# A minibinder against a Candidatus Manganitrophaceae peroxiredoxin

The target was a peroxiredoxin from Candidatus Manganitrophaceae.

Target sequence: MKKMAIIVTRGTHNNFVTVFTMVMAAAVCEMSVRIFFRDEAVYKLSRKKISELNLSEVYRGVENELKKNYEATGMVDLQKVIQDVKSQGDVKLYTCTSSMALAGLTQEALIPEIDEPRGLTSFLLEEMDDADMILSF

Starting binder: NPGGPKVFILRILFESVPPDQQAQFAELNERFERLKAAGDLDDEEAEEIMQQYKAIRRAIRAAQ

This is the structural model for those sequences.
């Protein structure tokens, strides 16, 4: 079984849509997926931020059009998307402990779909080192 | 579209089938398109199709 390791740094709604649609396809194709969220992506995973439709600046002026597309494809509710993704296969979600500390976030403040906080060195040595594919978003 | 993220992903998955594997997925793809066109693809039906897609892919990998 092939393994995909992903680092997610950017914390916009559209970046998460990109990541999780690709991850759902990977899970359906029977890849195992390990995702490490750091920096602003950890903020996005907080219970308070996950429902905000925060888009990359390049979409300035077309926000309503993109929102309509997300509504039509079920991509507005990211928690539901993440739940669906995890239901399709072996997908584990990890958050960077140092990024959480800098943000003042405990695991309780994050959405429950997160499997556990981890250090970068732990992810590097245990998940990235033996991965068949390594991606960054 | 009804069925949400699963319907979106299924469309991509069927479009991405390599030419030498298209016959193995043809009947399932036709069912997917028929149900989608009729508006009958709810979340439960999309999940069933997704499980059948996985089963076909497993059979192909086992034969390799």
């Amino acid at each position: 079984m092939k393994k995909m390791a992903i680092i997610v740094t950017r914390g916009t709604h559209n970046n998460f849509v990109t990541v999780f649609t690709m991850v759902m396809a990977a899970a359906v194709c029977e890849m195992s997926v390990r995702i490490f969220f750091r920096d602003e992506a950890v903020y996005k995973l907080s219970r308070k931020k996950i429902s905000e439709l925060n888009l990359s600046e390049v979409y300035r002026g077309v926000e309503n059009e993109l929102k309509k597309n997300y509504e039509a494809t079920g991509m507005v509710d990211l928690q539901k998307v993440i739940q669906d993704v995890k239901s399709q296969g072996d997908v584990k979600l990890y958050t960077c402990t140092s990024s959480m500390a800098l943000a003042g976030l405990t695991q309780e403040a994050l959405i429950p779909e997160i499997d556990e906080p981890r250090g970068l060195t732990s992810f590097l040595l245990e998940e990235m080192d033996d991965a068949d594919m390594i991606l960054s978003f | 579209n009804p069925g949400g993220p699963k319907v979106f992903i299924l469309r991509i998955l069927f479009e991405s089938v390599p030419p030498d594997q298209q016959a193995q997925f043809a009947e399932l793809n036709e069912r997917f398109e028929r149900l989608k066109a009729a508006g009958d693809l709810d979340d439960e039906e999309a999940e069933e199709i997704m499980q059948q897609y996985k089963a076909i892919r497993r059979a192909i990998r086992a034969a390799q």

All structures and binding changes described here were computed, and none was measured.

## Contacts with the target's Gln88 and Met75

The first variant, with glutamine in place of the binder's Glu47, underperformed the starting design in silico. Either side chain hydrogen-bonded to the target's Gln88, but with glutamine the binder shifted, and its Met50 stopped packing against Gln88 while its Lys54 lost a hydrogen bond there. The cost seemed to lie with these neighbors.

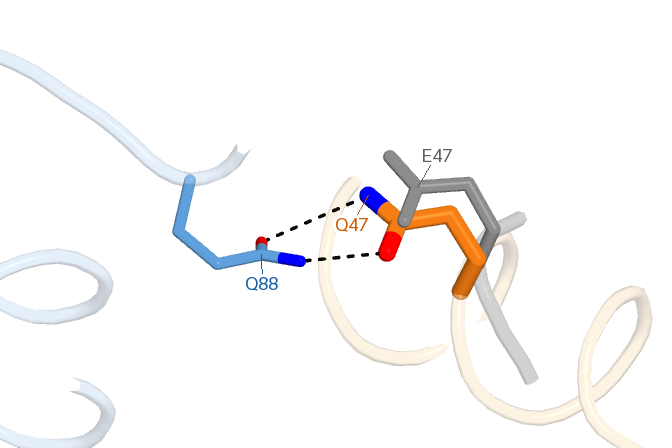
Glutamine in place of Glu47 beside Gln88, with the old side chain gray, the new one orange and the target blue. Each close-up shows one of several predicted models, with close polar atoms joined by dashes; the description keeps to bonds found in a majority of the models.

Tyrosine in place of Phe8, together with glutamate in place of Ile60, was predicted to weaken binding. The tyrosine kept phenylalanine's packing on the target's Thr21 and Met75 and also reached Thr73. Position 60 had no lasting contact either way, but the binder's Arg57 came away from the target's Cys29. Either edit could have been responsible.

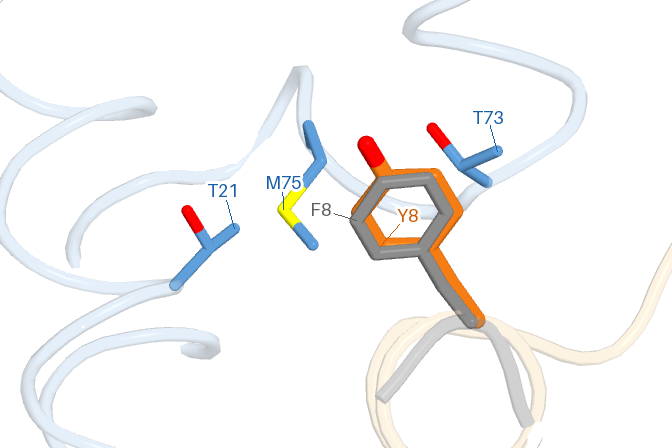
Tyrosine in place of Phe8, with the target's Thr21, Thr73 and Met75.

## Helix 3 and the binder's outer surface

Computed binding fell sharply with valines in place of both Met50 and Arg61. The methionine had lain against the target's Val28 and Gln88, whereas the arginine only grazed Glu30. Valine may have been too short at position 50, but the complex could not be placed reliably and the edits were not tested separately.

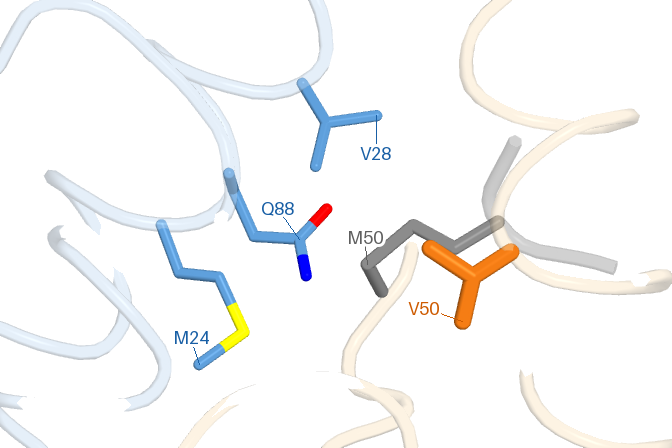
Valine in place of Met50, overlaid on the earlier pose, with the target's Met24, Val28 and Gln88.

Arginine in place of Lys54 left computed binding about level. Like lysine, it hydrogen-bonded to the backbone and side chain of the target's Gln88, but it packed against Glu30 instead of Val28 and Gln88. The binder's Met50 also lost its hold on Gln88. Gains and losses apparently canceled, and lysine stayed in the baseline, the best design so far.

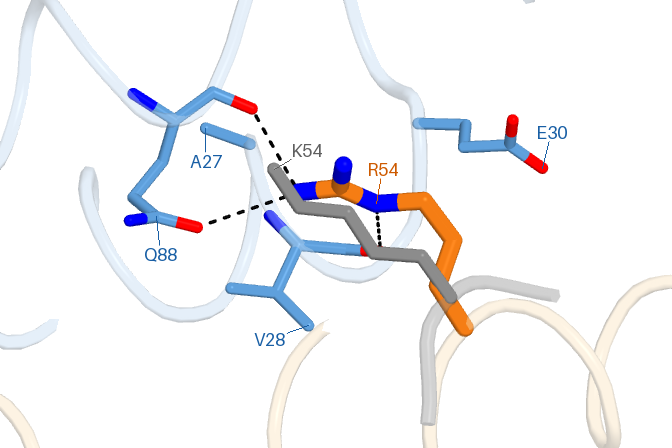
Arginine in place of Lys54, with the target's Ala27, Val28, Glu30 and Gln88.

Alanine in place of the binder's Glu27 made no appreciable difference in silico and was not kept. Neither side chain at this helix 2 position made steady contact with the target, which probably explains the indifference.

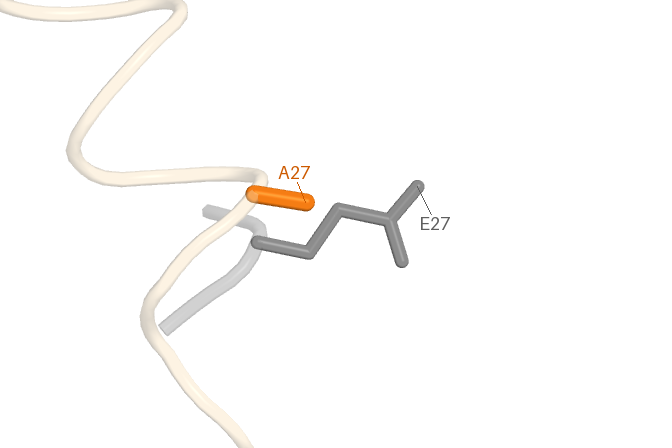
Alanine in place of the binder's Glu27, with no target residue near enough to draw.

Tyrosine in place of Arg58 was computed to be strongly unfavorable. The arginine had packed against the target's Glu30 and formed a salt bridge with it, and the variant found no dependable binding arrangement. An uncharged ring cannot replace that ion pair, which may have anchored this end of helix 3.

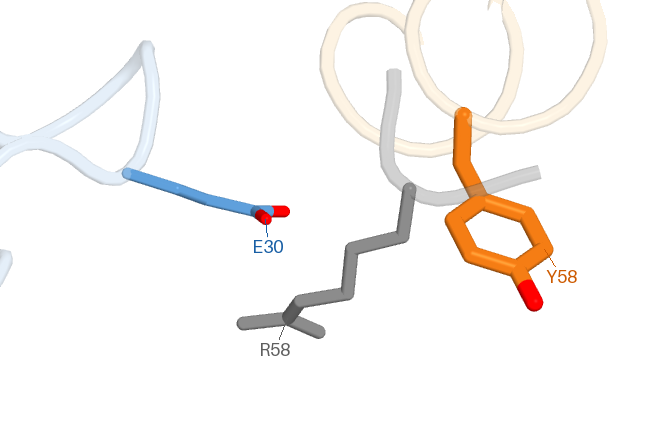
Tyrosine in place of Arg58, near the target's Glu30.

A variant with phenylalanine in place of Asp43 and glutamine in place of Arg58 underperformed by a wide margin in silico. It removed a negative charge from beside the target's Asp84, but also gave up the salt bridge to Glu30, and its placement was uncertain. Loss of the positive charge at 58 would account for both this result and the tyrosine one, although the phenylalanine may have contributed.

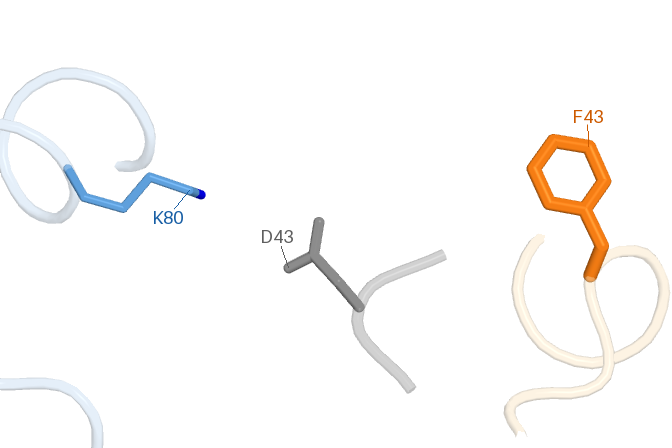
Phenylalanine in place of Asp43, overlaid on the earlier pose, near the target's Lys80.

## Helix 1 and the nonpolar patch

With lysine in place of Ile9, computed binding dropped steeply. Isoleucine had nestled against the target's Thr21, Met24 and Ala25, and the lysine variant gave no trustworthy complex. A long, charged side chain probably suited this largely nonpolar surface poorly in both shape and chemistry.

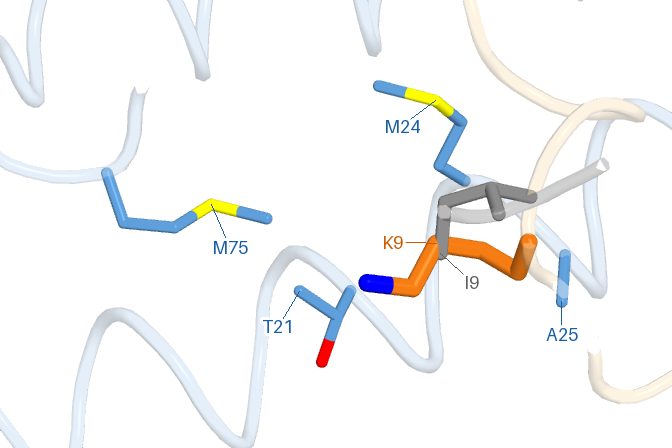
Lysine in place of Ile9, overlaid on the earlier pose, with the target's Thr21, Met24, Ala25 and Met75.

Arginine in place of Pro5 was predicted to weaken binding greatly. The proline, at the start of helix 1, had rested on the target's loop at Gly74 and Met75. With no credible structure for the variant, I could only infer that this spot preferred a compact, rigid ring to a large, flexible cation.

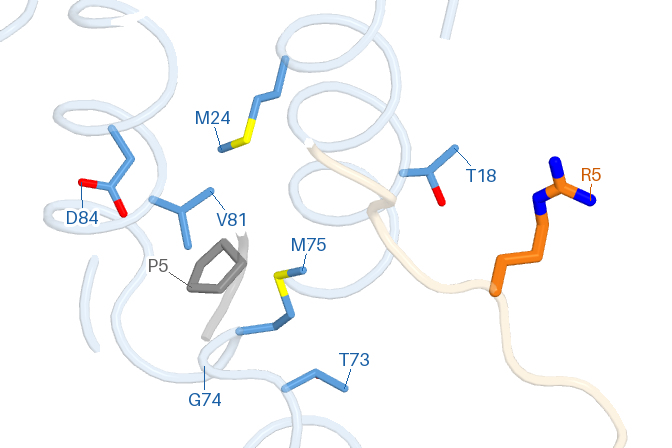
Arginine in place of Pro5, overlaid on the earlier pose, with target residues including Gly74, Met75 and Asp84.

Valine in place of Ile9, combined with isoleucine in place of Met50, outperformed the baseline in silico. The valine still covered the target's Thr21, Met24 and Ala25, and the isoleucine still met Val28 and Gln88, while the binder's Lys54 lost a hydrogen bond to Gln88. These contacts did not explain the gain. The trimmer side chains may have let the helices seat better, but neither edit could be credited alone. Both entered the baseline.

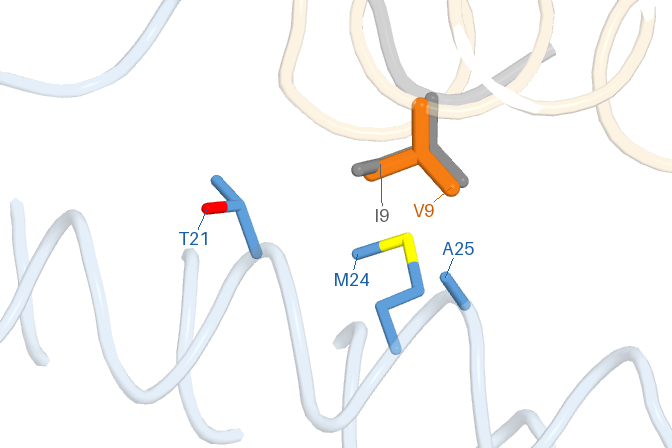
Valine in place of Ile9, against the target's Thr21, Met24 and Ala25.

Computed binding went down with arginine in place of Lys6 and leucine in place of Phe8. The arginine added a salt bridge to lysine's packing on the target's Asp84, but also approached the positively charged Lys80. Leucine merely brushed Thr21, Thr73 and Met75, where phenylalanine had sat firmly on Thr21 and Met75. The binder's Val9 also left Thr21, its Pro5 moved from Val81 to Met24, and its Asp43 drew away from Asp84. Looser packing plausibly outweighed the electrostatic gains, though the edits' effects could not be separated.

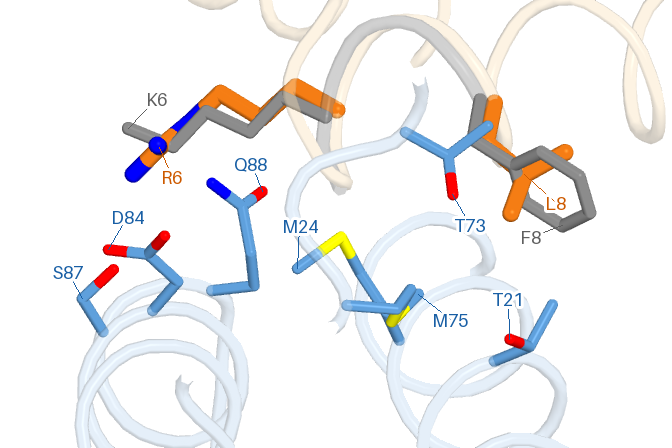
Arginine in place of Lys6 and leucine in place of Phe8, with target residues including Thr21, Met75 and Asp84.

## Helix 3 around the target's Gln88

On the baseline carrying Val9 and Ile50, glutamine in place of Glu47 was computed to be very unfavorable. The glutamate had hydrogen-bonded to the target's Gln88, and the variant no longer docked convincingly. An amide can form such a bond too, so that contact alone did not explain the size of the drop.

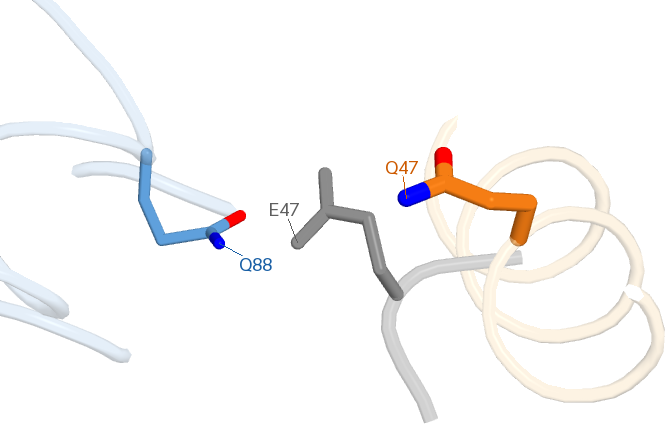
Glutamine in place of Glu47, overlaid on the earlier pose, beside the target's Gln88.

On that same baseline, arginine in place of Lys54 was predicted to strengthen binding. Lysine had packed on the target's Val28 and hydrogen-bonded to the backbone of Gln88. Arginine kept both contacts and added hydrogen bonds to the Gln88 side chain and the backbone of Ala27 and Val28. The binder's Arg57 gained one to the backbone of Cys29, although its Pro5 and Lys6 let go of Val81 and Asp84, respectively.

A guanidinium group can donate to several carbonyls at once, which suits the exposed backbone at the end of a target helix. Since this edit had been neutral earlier, its benefit probably depended on the fit provided by Val9, Ile50 or both. Arg54 was carried forward.

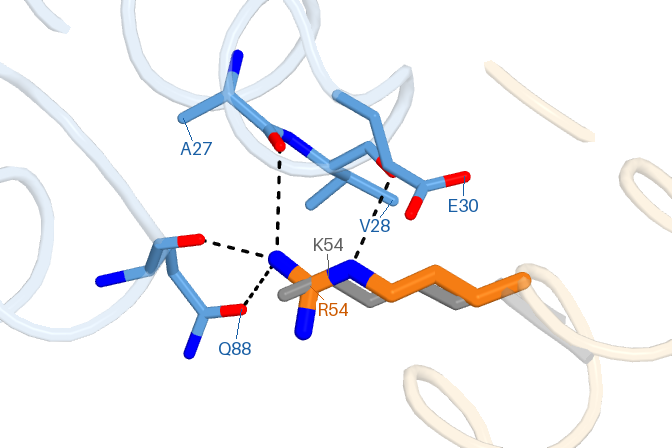
Arginine in place of Lys54, among the target's Ala27, Val28, Glu30 and Gln88.

Glutamate in place of Asp43, along with glutamine in place of Glu47, left predicted binding essentially unchanged. The longer acid reached the target's Lys80 for a salt bridge while staying near the like-charged Asp84, and the glutamine kept the hydrogen bond to Gln88. The new ion pair may have offset a cost at 47, or Arg54 may have made that position more forgiving. Neither edit was retained.

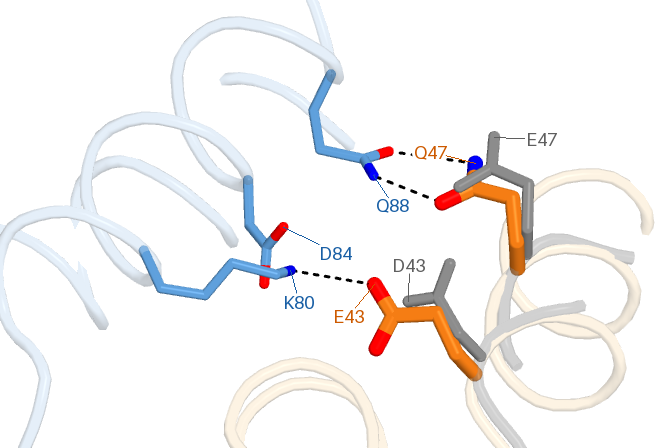
Glutamate in place of Asp43 and glutamine in place of Glu47, with the target's Lys80, Asp84 and Gln88.

## The surface around the target's Met24

Phenylalanine in place of Val9 sent computed binding far down. The ring kept the target's Thr21 and Met24, left Ala25, and spread onto Phe20, Met75, Val81 and Val85. The binder's Pro5 and Lys6 picked up contacts with Lys80, Val81 and Asp84. However, its Phe8 came off Thr21, its Ile50 came off Val28, and its Arg54 lost the hydrogen bond to Val28's backbone. The bulky ring appeared to tilt the binder away from more valuable contacts.

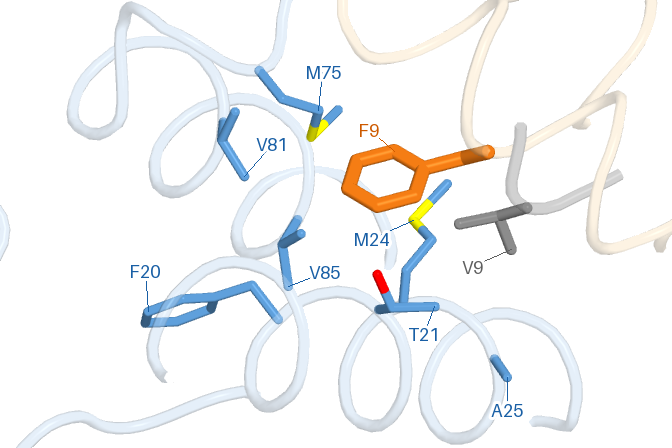
Phenylalanine in place of Val9, with the target's Phe20, Thr21, Met24, Ala25, Met75, Val81 and Val85.

Methionine in place of Val9 also fell well short of the baseline in silico. It packed on the target's Met24 and Val85, abandoning Thr21 and Ala25. The binder's Pro5 and Lys6 made the same new contacts as with phenylalanine, Ile50 again lost the target's Val28, and Arg57 lost its hydrogen bond to Cys29. Lysine, phenylalanine and methionine all reach farther than valine or isoleucine, suggesting that this position needed a short, β-branched side chain.

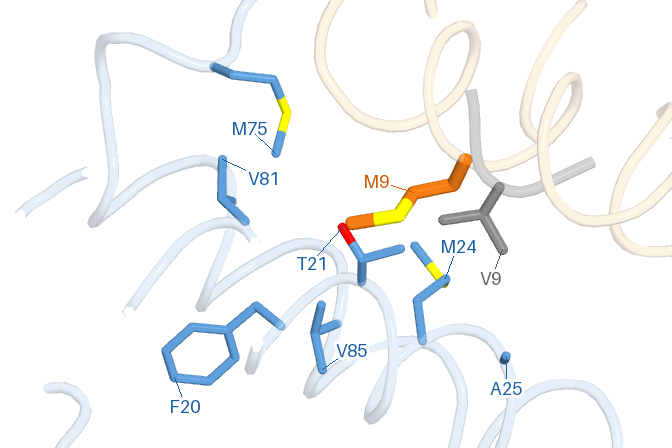
Methionine in place of Val9, with target residues including Thr21, Met24, Ala25 and Val85.

## What the target wants from a binder

The best design carried valine in place of Ile9, isoleucine in place of Met50 and arginine in place of Lys54. Its interface was modeled with confidence, and its predicted binding was far stronger than the starting design's.

Final binder: NPGGPKVFVLRILFESVPPDQQAQFAELNERFERLKAAGDLDDEEAEEIIQQYRAIRRAIRAAQ

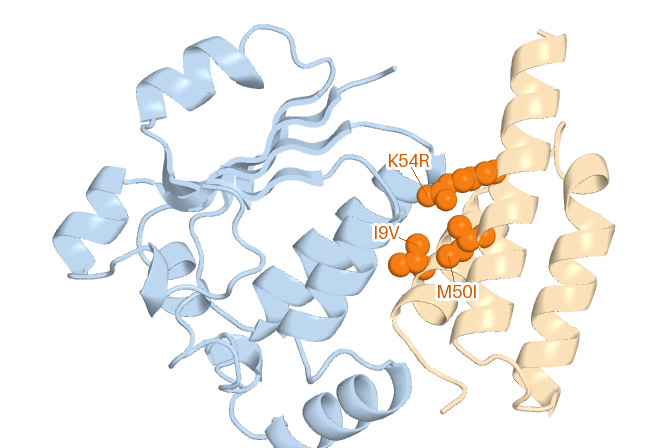
The final complex, with the target pale blue, the binder pale orange and the side chains that differ from the start as orange spheres.

On the binder's helix 1, the predictions favored close nonpolar packing: Pro5 on the target's Gly74 and Met75, Phe8 on Thr21 and Met75, and a compact, β-branched residue at 9 on Thr21, Met24 and Ala25. The binder's Leu13 and Tyr53, never varied, joined Ile50 around the target's Val28.

On helix 3, they favored polar anchors around that patch. These were glutamate at 47 for the target's Gln88, arginine at 58 for Glu30, and, with Val9 and Ile50 present, arginine at 54 for the backbone of Ala27, Val28 and Gln88. The binder's Arg57, also never varied, held Cys29.

The predictions argued against long or bulky side chains at 9, arginine at 5, losing the positive charge at 58, and glutamine alone at 47. Extra contacts near the target's Val81 and Asp84 did not pay off when the grip on Thr21 or Val28 loosened.